User: The target is flavodoxin: MPLSESKHVLVAYFSHSGNTRQIANQVHESIGGDIFEIQTVDPYPSDYDKVVEIAKQEQKSAYRPAIKTKVESMDSYSTVFIGYPNWWGTIPMAVFTFLEGNDFSGKTIVPFCTHEGSLLGGSVTDIAKLCPQSTLLKGLAVRGKDVKKAQNKVSEWLRDIGMTS

The starting minibinder is: GLGIFDGDGMSEEHRIESLRVLVNILVEYFRASPAQLREYLDELVEENSPDELRFLARVFAAEVAALADDGDYARAYEIFRAIAARHGVRL

Backbone model:
């Protein structure tokens, strides 16, 4: 496996509960490259019911939460993993902000998500609409309760999509 | 089960709304890409209980029937049922 390929990989993710961060770390540990956390200017509350309702209203109004973190040199990455929790069947609106705020033309995008039974939902379709000049690879979905024991699943997936040998 | 939002503890009102969202996703795949529908259902069947899948299959088929004739209902239900059977789940 040529280590030089990992220098062009970004693992970008949004995480609220920590589930997605667990998978993002496992991906990054497996393939190297850089890791980047999408962080909102206004943090979501820790109360689950409040987050569920805020996420619903953000989606309904097409709100784009401001993010306070910025990728310094997006042009240097040829492959970008995009990690997120499944919120109301798709990517959180903060991830919409990230995808709209950067140019992914000509890049390979690799989605991964954490979920409670609906897997990727419609998220890959939404990413494809936002990044129409990118190549999307098969995504990974990991149930939130399984994230701490997902290392074999992540490794197998990375091999299946050609990111590792 | 059948969670459309990562995490646990969703209220009953939010669970009802989440089911509508999931069914709409399935209907969109059914209309636009039968191959993608089958792939998504293969994974859904492995991640959810048989009772959850029976409920989802019935709601999905009813929604397809509301958009089309009885033939589409039967076809939509049979796609779900056939995939579930491959995983040892009887609907």
């Amino acid at each position: 496996m040529p280590l030089s390929e990992s220098k062009h990989v970004l693992v970008a993710y949004f995480s609220h509960s920590g589930n997605t961060r667990q998978i993002a770390n496992q991906v990054h540990e497996s393939i190297g490259g850089d890791i980047f956390e999408i962080q909102t200017v206004d943090p979501y509350p820790s109360d689950y019911d409040k987050v569920v309702e805020i996420a619903k209203q953000e989606q309904k109004s097409a709100y784009r939460p401001a993010i306070k973190t910025k990728v310094e040199s997006m042009d240097s990455y040829s492959t970008v993993f995009i990690g997120y929790p499944n919120w109301w069947g798709t990517i959180p609106m903060a991830v919409f902000t990230f995808l709209e705020g950067n140019d992914f033309s000509g890049k390979t995008i690799v989605p991964f998500c954490t979920h409670e039974g609906s897997l990727l939902g419609g998220s890959v379709t939404d990413i494809a609409k936002l990044c129409p000049q990118s190549t999307l690879l098969k995504g990974l979905a990991v149930r939130g309760k399984d994230v701490k024991k997902a290392q074999n699943k992540v490794s197998e997936w990375l091999r299946d999509i050609g990111m590792t040998s | 089960g059948l969670g459309i939002f990562d995490g646990d503890g969703m209220s009953e009102e939010h669970r009802i709304e989440s089911l509508r969202v999931l069914v709409n996703i399935l209907v969109e795949y059914f209309r636009a890409s039968p191959a993608q529908l089958r792939e998504y259902l293969d994974e859904l069947v492995e991640e959810n209980s048989p009772d959850e899948l029976r409920f989802l299959a019935r709601v999905f088929a009813a929604e397809v029937a509301a958009l089309a004739d009885d033939g589409d209902y039967a076809r939509a239900y049979e796609i779900f049922r056939a995939i579930a059977a491959r995983h040892g789940v009887r609907l």

Advisor: All structures and binding outcomes here are computed predictions, with no measured affinities behind them.

User: What is the net effect on binding when the binder is altered to give F5→S/E43→W?

Advisor: A large predicted loss, so the starting design remains the parent. Binder F5 reaches from a loop into a largely hydrophobic patch of target Y48, V51, V52, A55, W87 and W88, while E43, in the binder's second helix, rests against target L119. The variant has no reliable docking position. Serine probably leaves the patch unfilled, though the bulky tryptophan may also contribute.

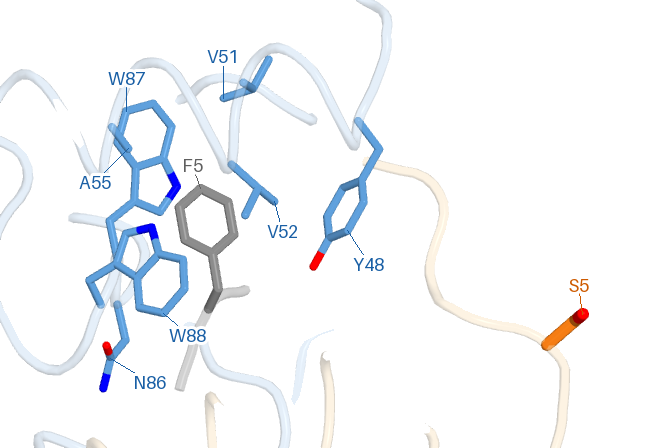
F5→S is laid onto the parent's pose near target Y48, W87 and W88, with the old side chain gray, the new one orange and target residues blue. Dashes in these pictures mark polar contacts in a single prediction; the text follows the consensus of the predictions, so the two can differ.

User: Does S18→A/I25→P disrupt association with the target?

Advisor: Yes, predicted association weakens, and the parent stays. Both edits lie in the binder's first helix. Position 18 grazes target W88 either way, while position 25 trades target G89 for G122 and keeps G121. Binder F5 also loses its packing against target W88. Proline may distort the helix, but its effect is not isolated.

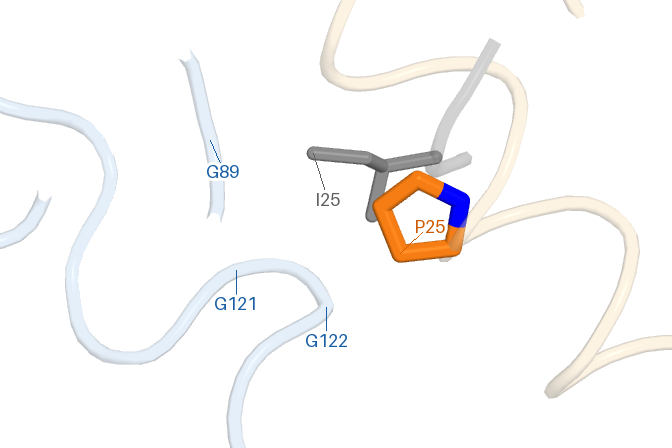
I25→P is shown beside target G89, G121 and G122.

User: How does Y40→E/N48→F look for binding?

Advisor: Poor; modelled binding deteriorates sharply, and neither edit is kept. Binder Y40, in the second helix, lies across target S118, L119 and G121 and hydrogen-bonds to the S118 backbone. Binder loop residue N48 bonds to the backbone of target G117. The variant cannot be placed with confidence, plausibly because neither new side chain can donate a hydrogen bond.

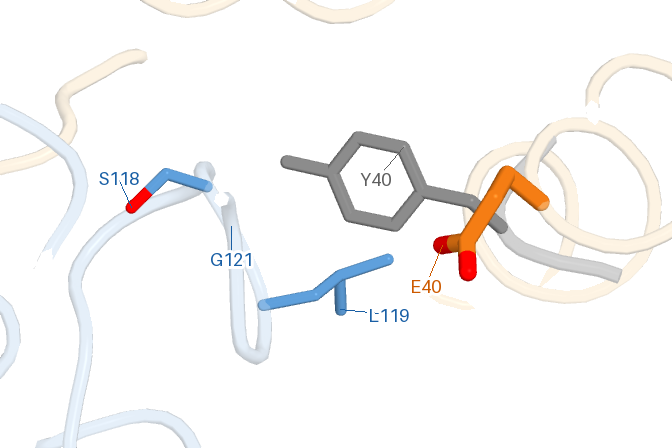
Y40→E is shown with target S118, L119 and G121.

User: Is the G1→S variant a stronger binder than the parent, or a weaker one?

Advisor: Neither; it is predicted to bind equivalently, so the parent stands. The binder's terminal glycine brushes target E116 and R143, whereas serine hydrogen-bonds to R143 through its own backbone. A bond at a presumably mobile chain end may be worth little.

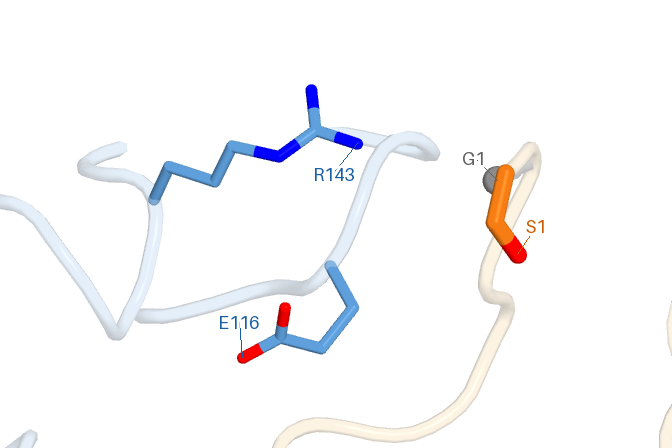
G1→S appears near target E116 and R143.

User: What's the binding outcome of S11→T?

Advisor: No meaningful shift is predicted, and the edit is dropped. Either residue in this binder loop only skims target D49, so threonine's extra methyl group seems to have little to engage.

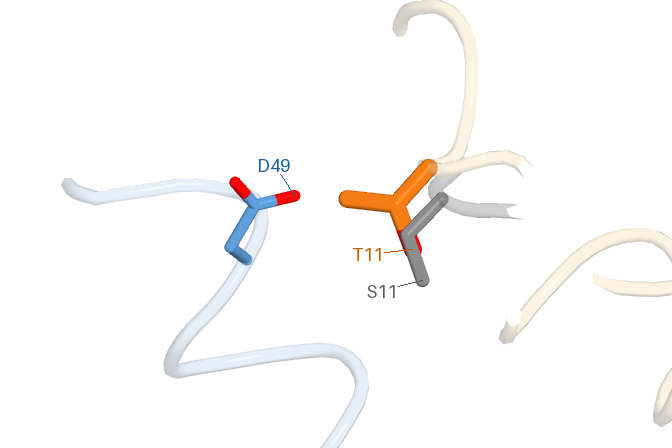
S11→T is shown next to target D49.

User: What net effect does I4→V/N48→S have?

Advisor: A large net loss in computed binding, leaving the parent in place. Binder loop residue I4 pairs its backbone with target W88 and G89 and nestles against both and S118, while binder N48 bonds to target G117. No dependable complex emerges for the variant. Both edits shorten a side chain while keeping its character, suggesting that reach or shape matters at one or both sites.

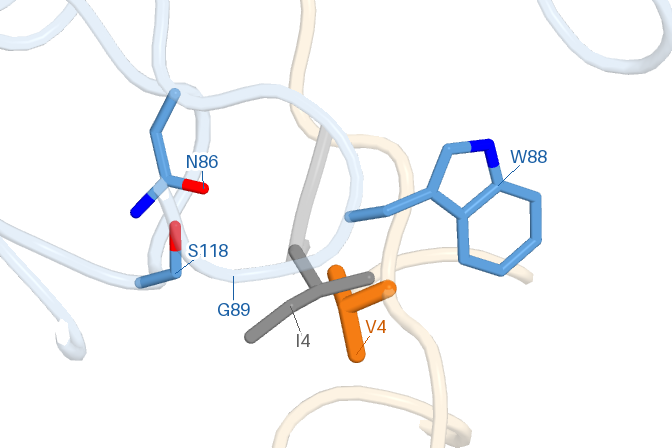
I4→V is shown among target W88, G89 and S118.

User: Does I4→S/E47→R disrupt association?

Advisor: Yes, severely in the prediction, so both edits are discarded. Serine removes the hydrophobic bulk that binder I4 sets against target W88. Binder E47, in the second helix, contacts target H115 and L119 and forms a salt bridge with target R143, which arginine would be expected to repel. Either edit could explain why the variant finds no convincing pose.

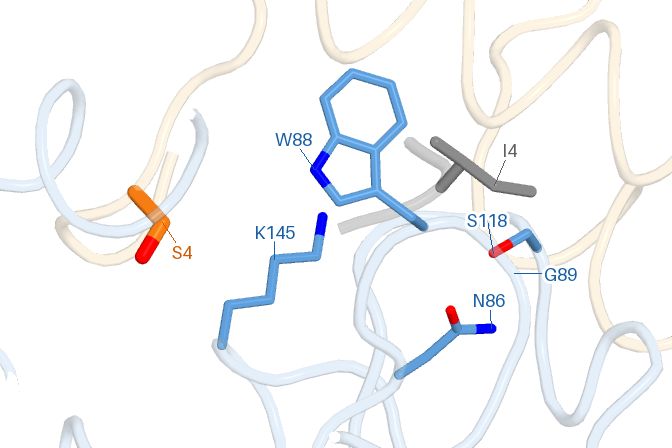
I4→S is laid onto the parent's pose beside target W88, G89 and S118.

User: How does G1→S/D6→E look for binding?

Advisor: Promising: predicted binding improves greatly, and this becomes the parent. Binder loop residue D6 hydrogen-bonds to target N19 and T114 but sits near the negative charge of target E116. Glutamate bonds to target S17 and T114, adds contacts with H115 and Y48, keeps the backbone pairing with N86 and no longer crowds E116. Binder S1 now bonds to the target E116 backbone. Since G1→S alone changes little, glutamate's longer reach is the likely cause, though the edits may cooperate.

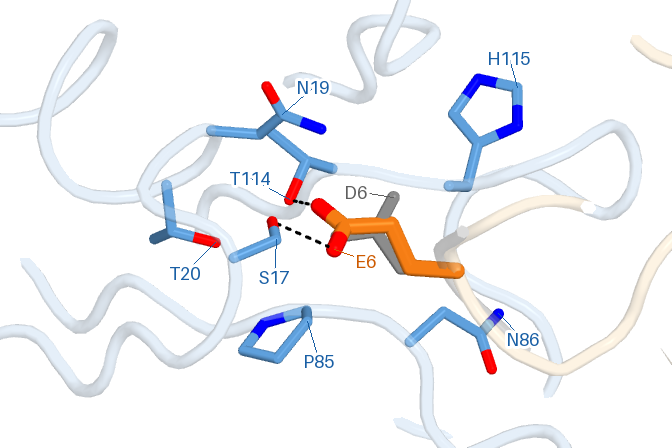
D6→E is shown with target S17, N19, T114 and H115.

User: Which better describes D8→V/E47→R: stronger than the parent, or weaker?

Advisor: Much weaker, by prediction, and it is set aside. Valine at binder loop position 8 removes a like charge near target E116 and only grazes target Y48. Binder R47, however, loses glutamate's salt bridge to target R143 and approaches the positive target K153. The charge reversal is the likelier cost, even though binder E52 picks up a bridge to R143.

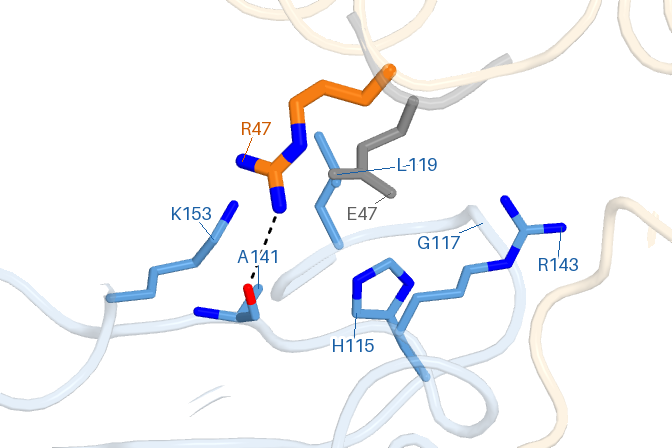
E47→R is shown near target L119, R143 and K153.

User: What's the binding outcome of L44→R?

Advisor: A steep predicted reduction, so the parent is unchanged. Binder L44, in the second helix, makes a hydrophobic contact with target L119; with arginine, no trustworthy bound arrangement appears. This single edit suggests that a long, charged side chain fits badly against that leucine.

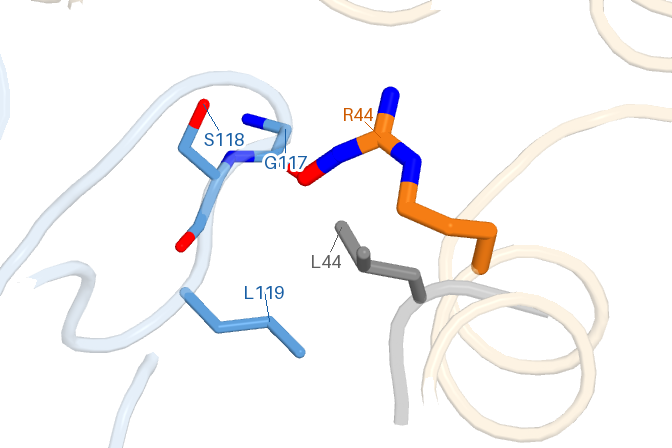
L44→R appears beside target G117, S118 and L119.

User: What is the net effect of altering the parent with I4→T/R31→K?

Advisor: A net gain in predicted binding, and both edits carry forward. Binder T4 keeps the backbone bonds to target W88 and G89 and packs against both, where the parent's isoleucine packs against W88 alone. Threonine retains isoleucine's branching near the backbone, which may suit this pairing. Position 31, in the binder's first helix, has no lasting target contact either way, but an indirect contribution remains possible.

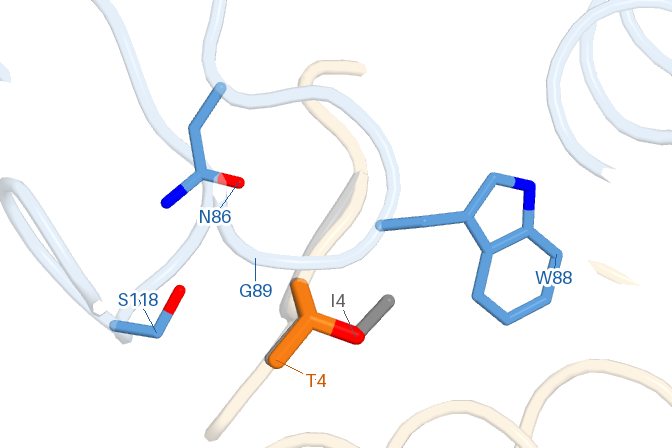
I4→T is shown with target N86, W88 and G89.

User: Does L2→D/T4→N disrupt the binder's association?

Advisor: Yes, modelled association is badly disrupted, and the parent stays. Binder loop position 2 moves from skimming target E116 and G117 to skimming S17. Binder N4 loses the pairing with target W88 and G89, binder G3 loses its backbone pairing with target E116 and S118, and the pose shifts. Repulsion between aspartate and E116 could contribute, as could the loss of threonine's shape.

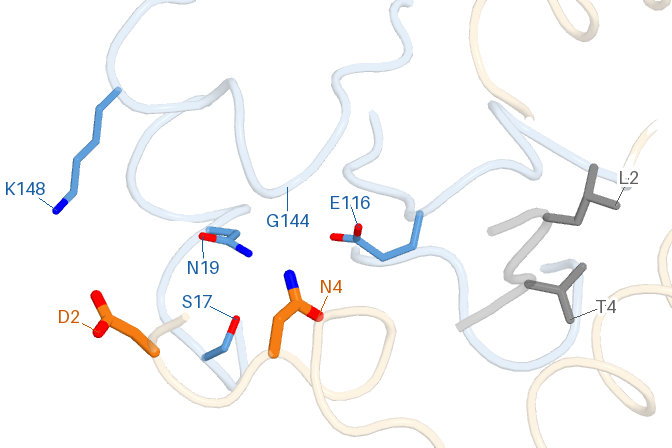
L2→D/T4→N is shown near target S17, N19 and E116, with the parent laid onto the new pose.

User: How does T4→N/D8→L look?

Advisor: Poor; computed binding falls a long way, and neither edit is retained. Binder N4 still touches target W88 and G89 and gains a bond to S118, but loses the backbone bond to G89. Binder L8 sheds the charge near target E116 while making only glancing contacts. Binder E6 also loses its pairing with target N86, hinting that the loop sits less well.

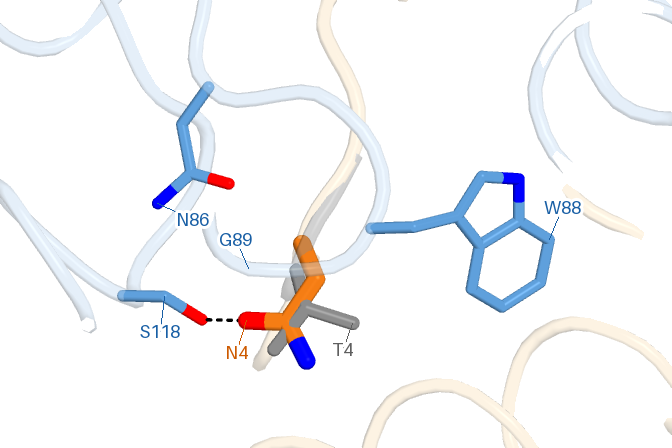
T4→N is shown among target N86, W88, G89 and S118.

User: Is G3→S/E6→G stronger or weaker than the parent?

Advisor: Weaker in the prediction, so the parent holds. Glycine at binder position 6 gives up the bonds to target S17, N19, T114 and N86 and the surrounding packing, keeping only a backbone bond to Y48. In the same loop, binder S3 loses glycine's backbone pairing with target S118. Emptying the glutamate's site probably matters, though the edits are not separated.

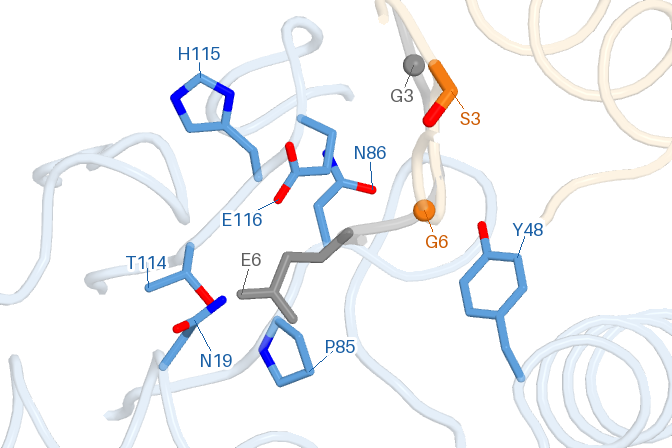
G3→S/E6→G is shown with target N19, Y48, T114 and E116.

User: What's the binding outcome of E6→K/E47→D?

Advisor: A large predicted reduction, and both edits are dropped. The variant has no well-defined bound position. Lysine brings a positive charge to where target S17, N19 and T114 bond to a carboxylate, and the shorter aspartate may struggle to reach target R143. Either could be responsible.

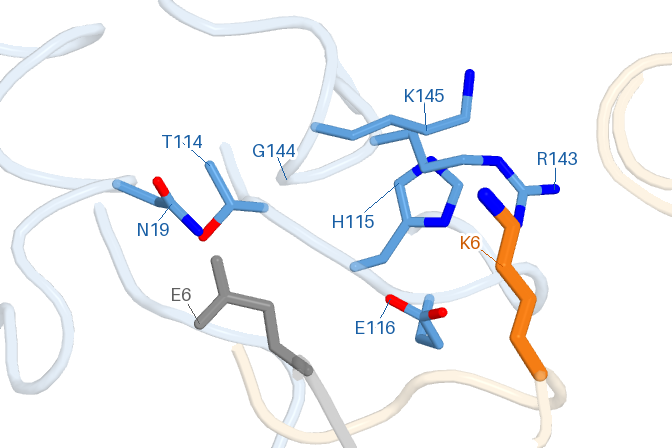
E6→K is laid onto the parent's pose near target N19, T114, H115 and E116.

User: What is the net effect of Y29→H?

Advisor: A net gain in modelled binding, making this the parent. In the binder's first helix, histidine hydrogen-bonds to the backbone of target G121 just as tyrosine does. Binder Y40 gains a bond to that backbone, and binder L2 and L22 settle against target G117 and S118, respectively, while binder S1, G3 and Y40 give up other contacts. The smaller ring may let its neighbours seat better, but the contacts offer no clear explanation.

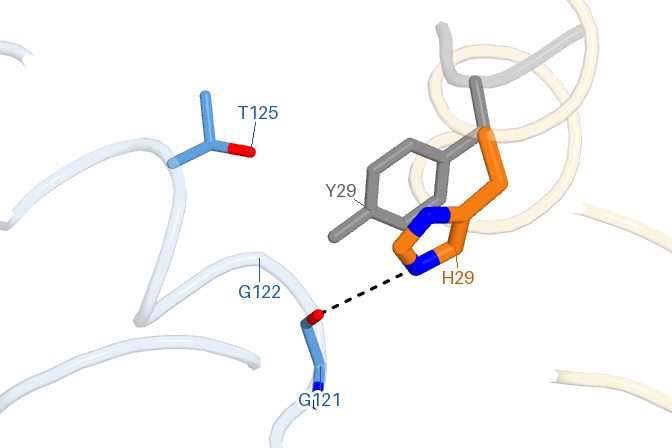
Y29→H is shown beside target G121, G122 and T125.

User: Does D8→E disrupt association?

Advisor: No, predicted association is unaffected, and the parent is retained. Binder D8 lightly touches target Y48. Glutamate brings its charge near target E116, while binder G7 gains a backbone bond to that residue, so the effects may cancel.

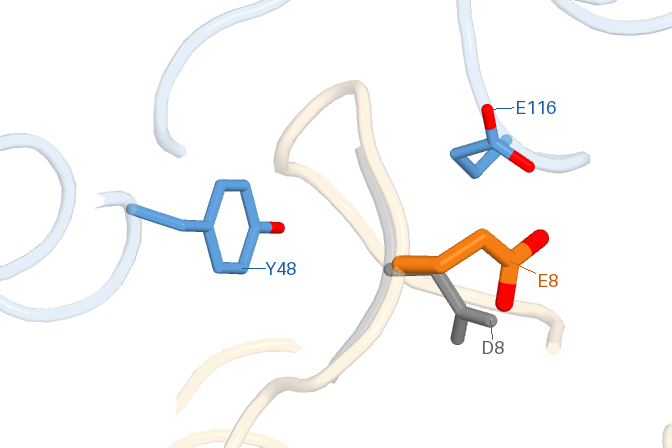
D8→E is shown with target Y48 and E116.

User: Which design is best overall, and what does this target want from a binder?

Advisor: The best carries G1→S/I4→T/D6→E/Y29→H/R31→K. Its interface is confidently modelled, and it is predicted to bind far better than the start.

Its sequence is: SLGTFEGDGMSEEHRIESLRVLVNILVEHFKASPAQLREYLDELVEENSPDELRFLARVFAAEVAALADDGDYARAYEIFRAIAARHGVRL

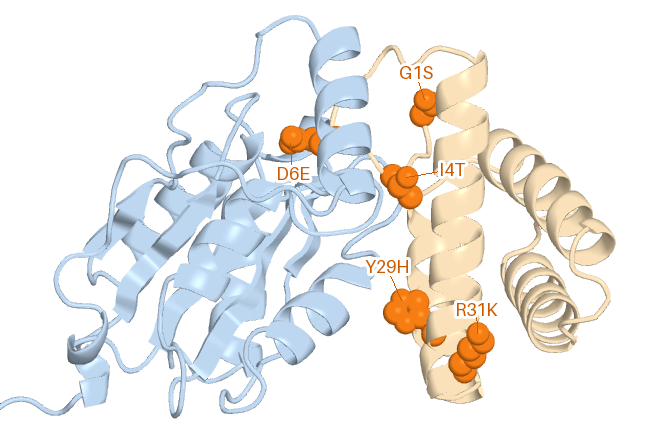
The final complex shows the target in pale blue and the binder in pale orange, with side chains that differ from the start as orange spheres.

The predictions favor a binder loop that pairs its backbone with the target's loops: G3 against target E116, and threonine at position 4 against target W88 and G89. Next come an aromatic F5 for the hydrophobic patch around target Y48, W87 and W88, and a glutamate at position 6 long enough to reach target S17 and N19.

Along the binder's helices, they favor hydrogen-bonding rings, H29 and Y40, against the target backbone around G121, a hydrophobic L44 near target L119, and an acidic E47 facing target R143. Just beyond, binder N48 offers an amide to target G117.

They disfavor arginine at binder position 44. On the less direct evidence of paired edits, they also disfavor positive charge at 6 or 47, asparagine at 4, small residues at 5 or 6, and proline in the first helix. Conservative edits at binder positions 1, 8 and 11, made alone, leave predicted binding about the same.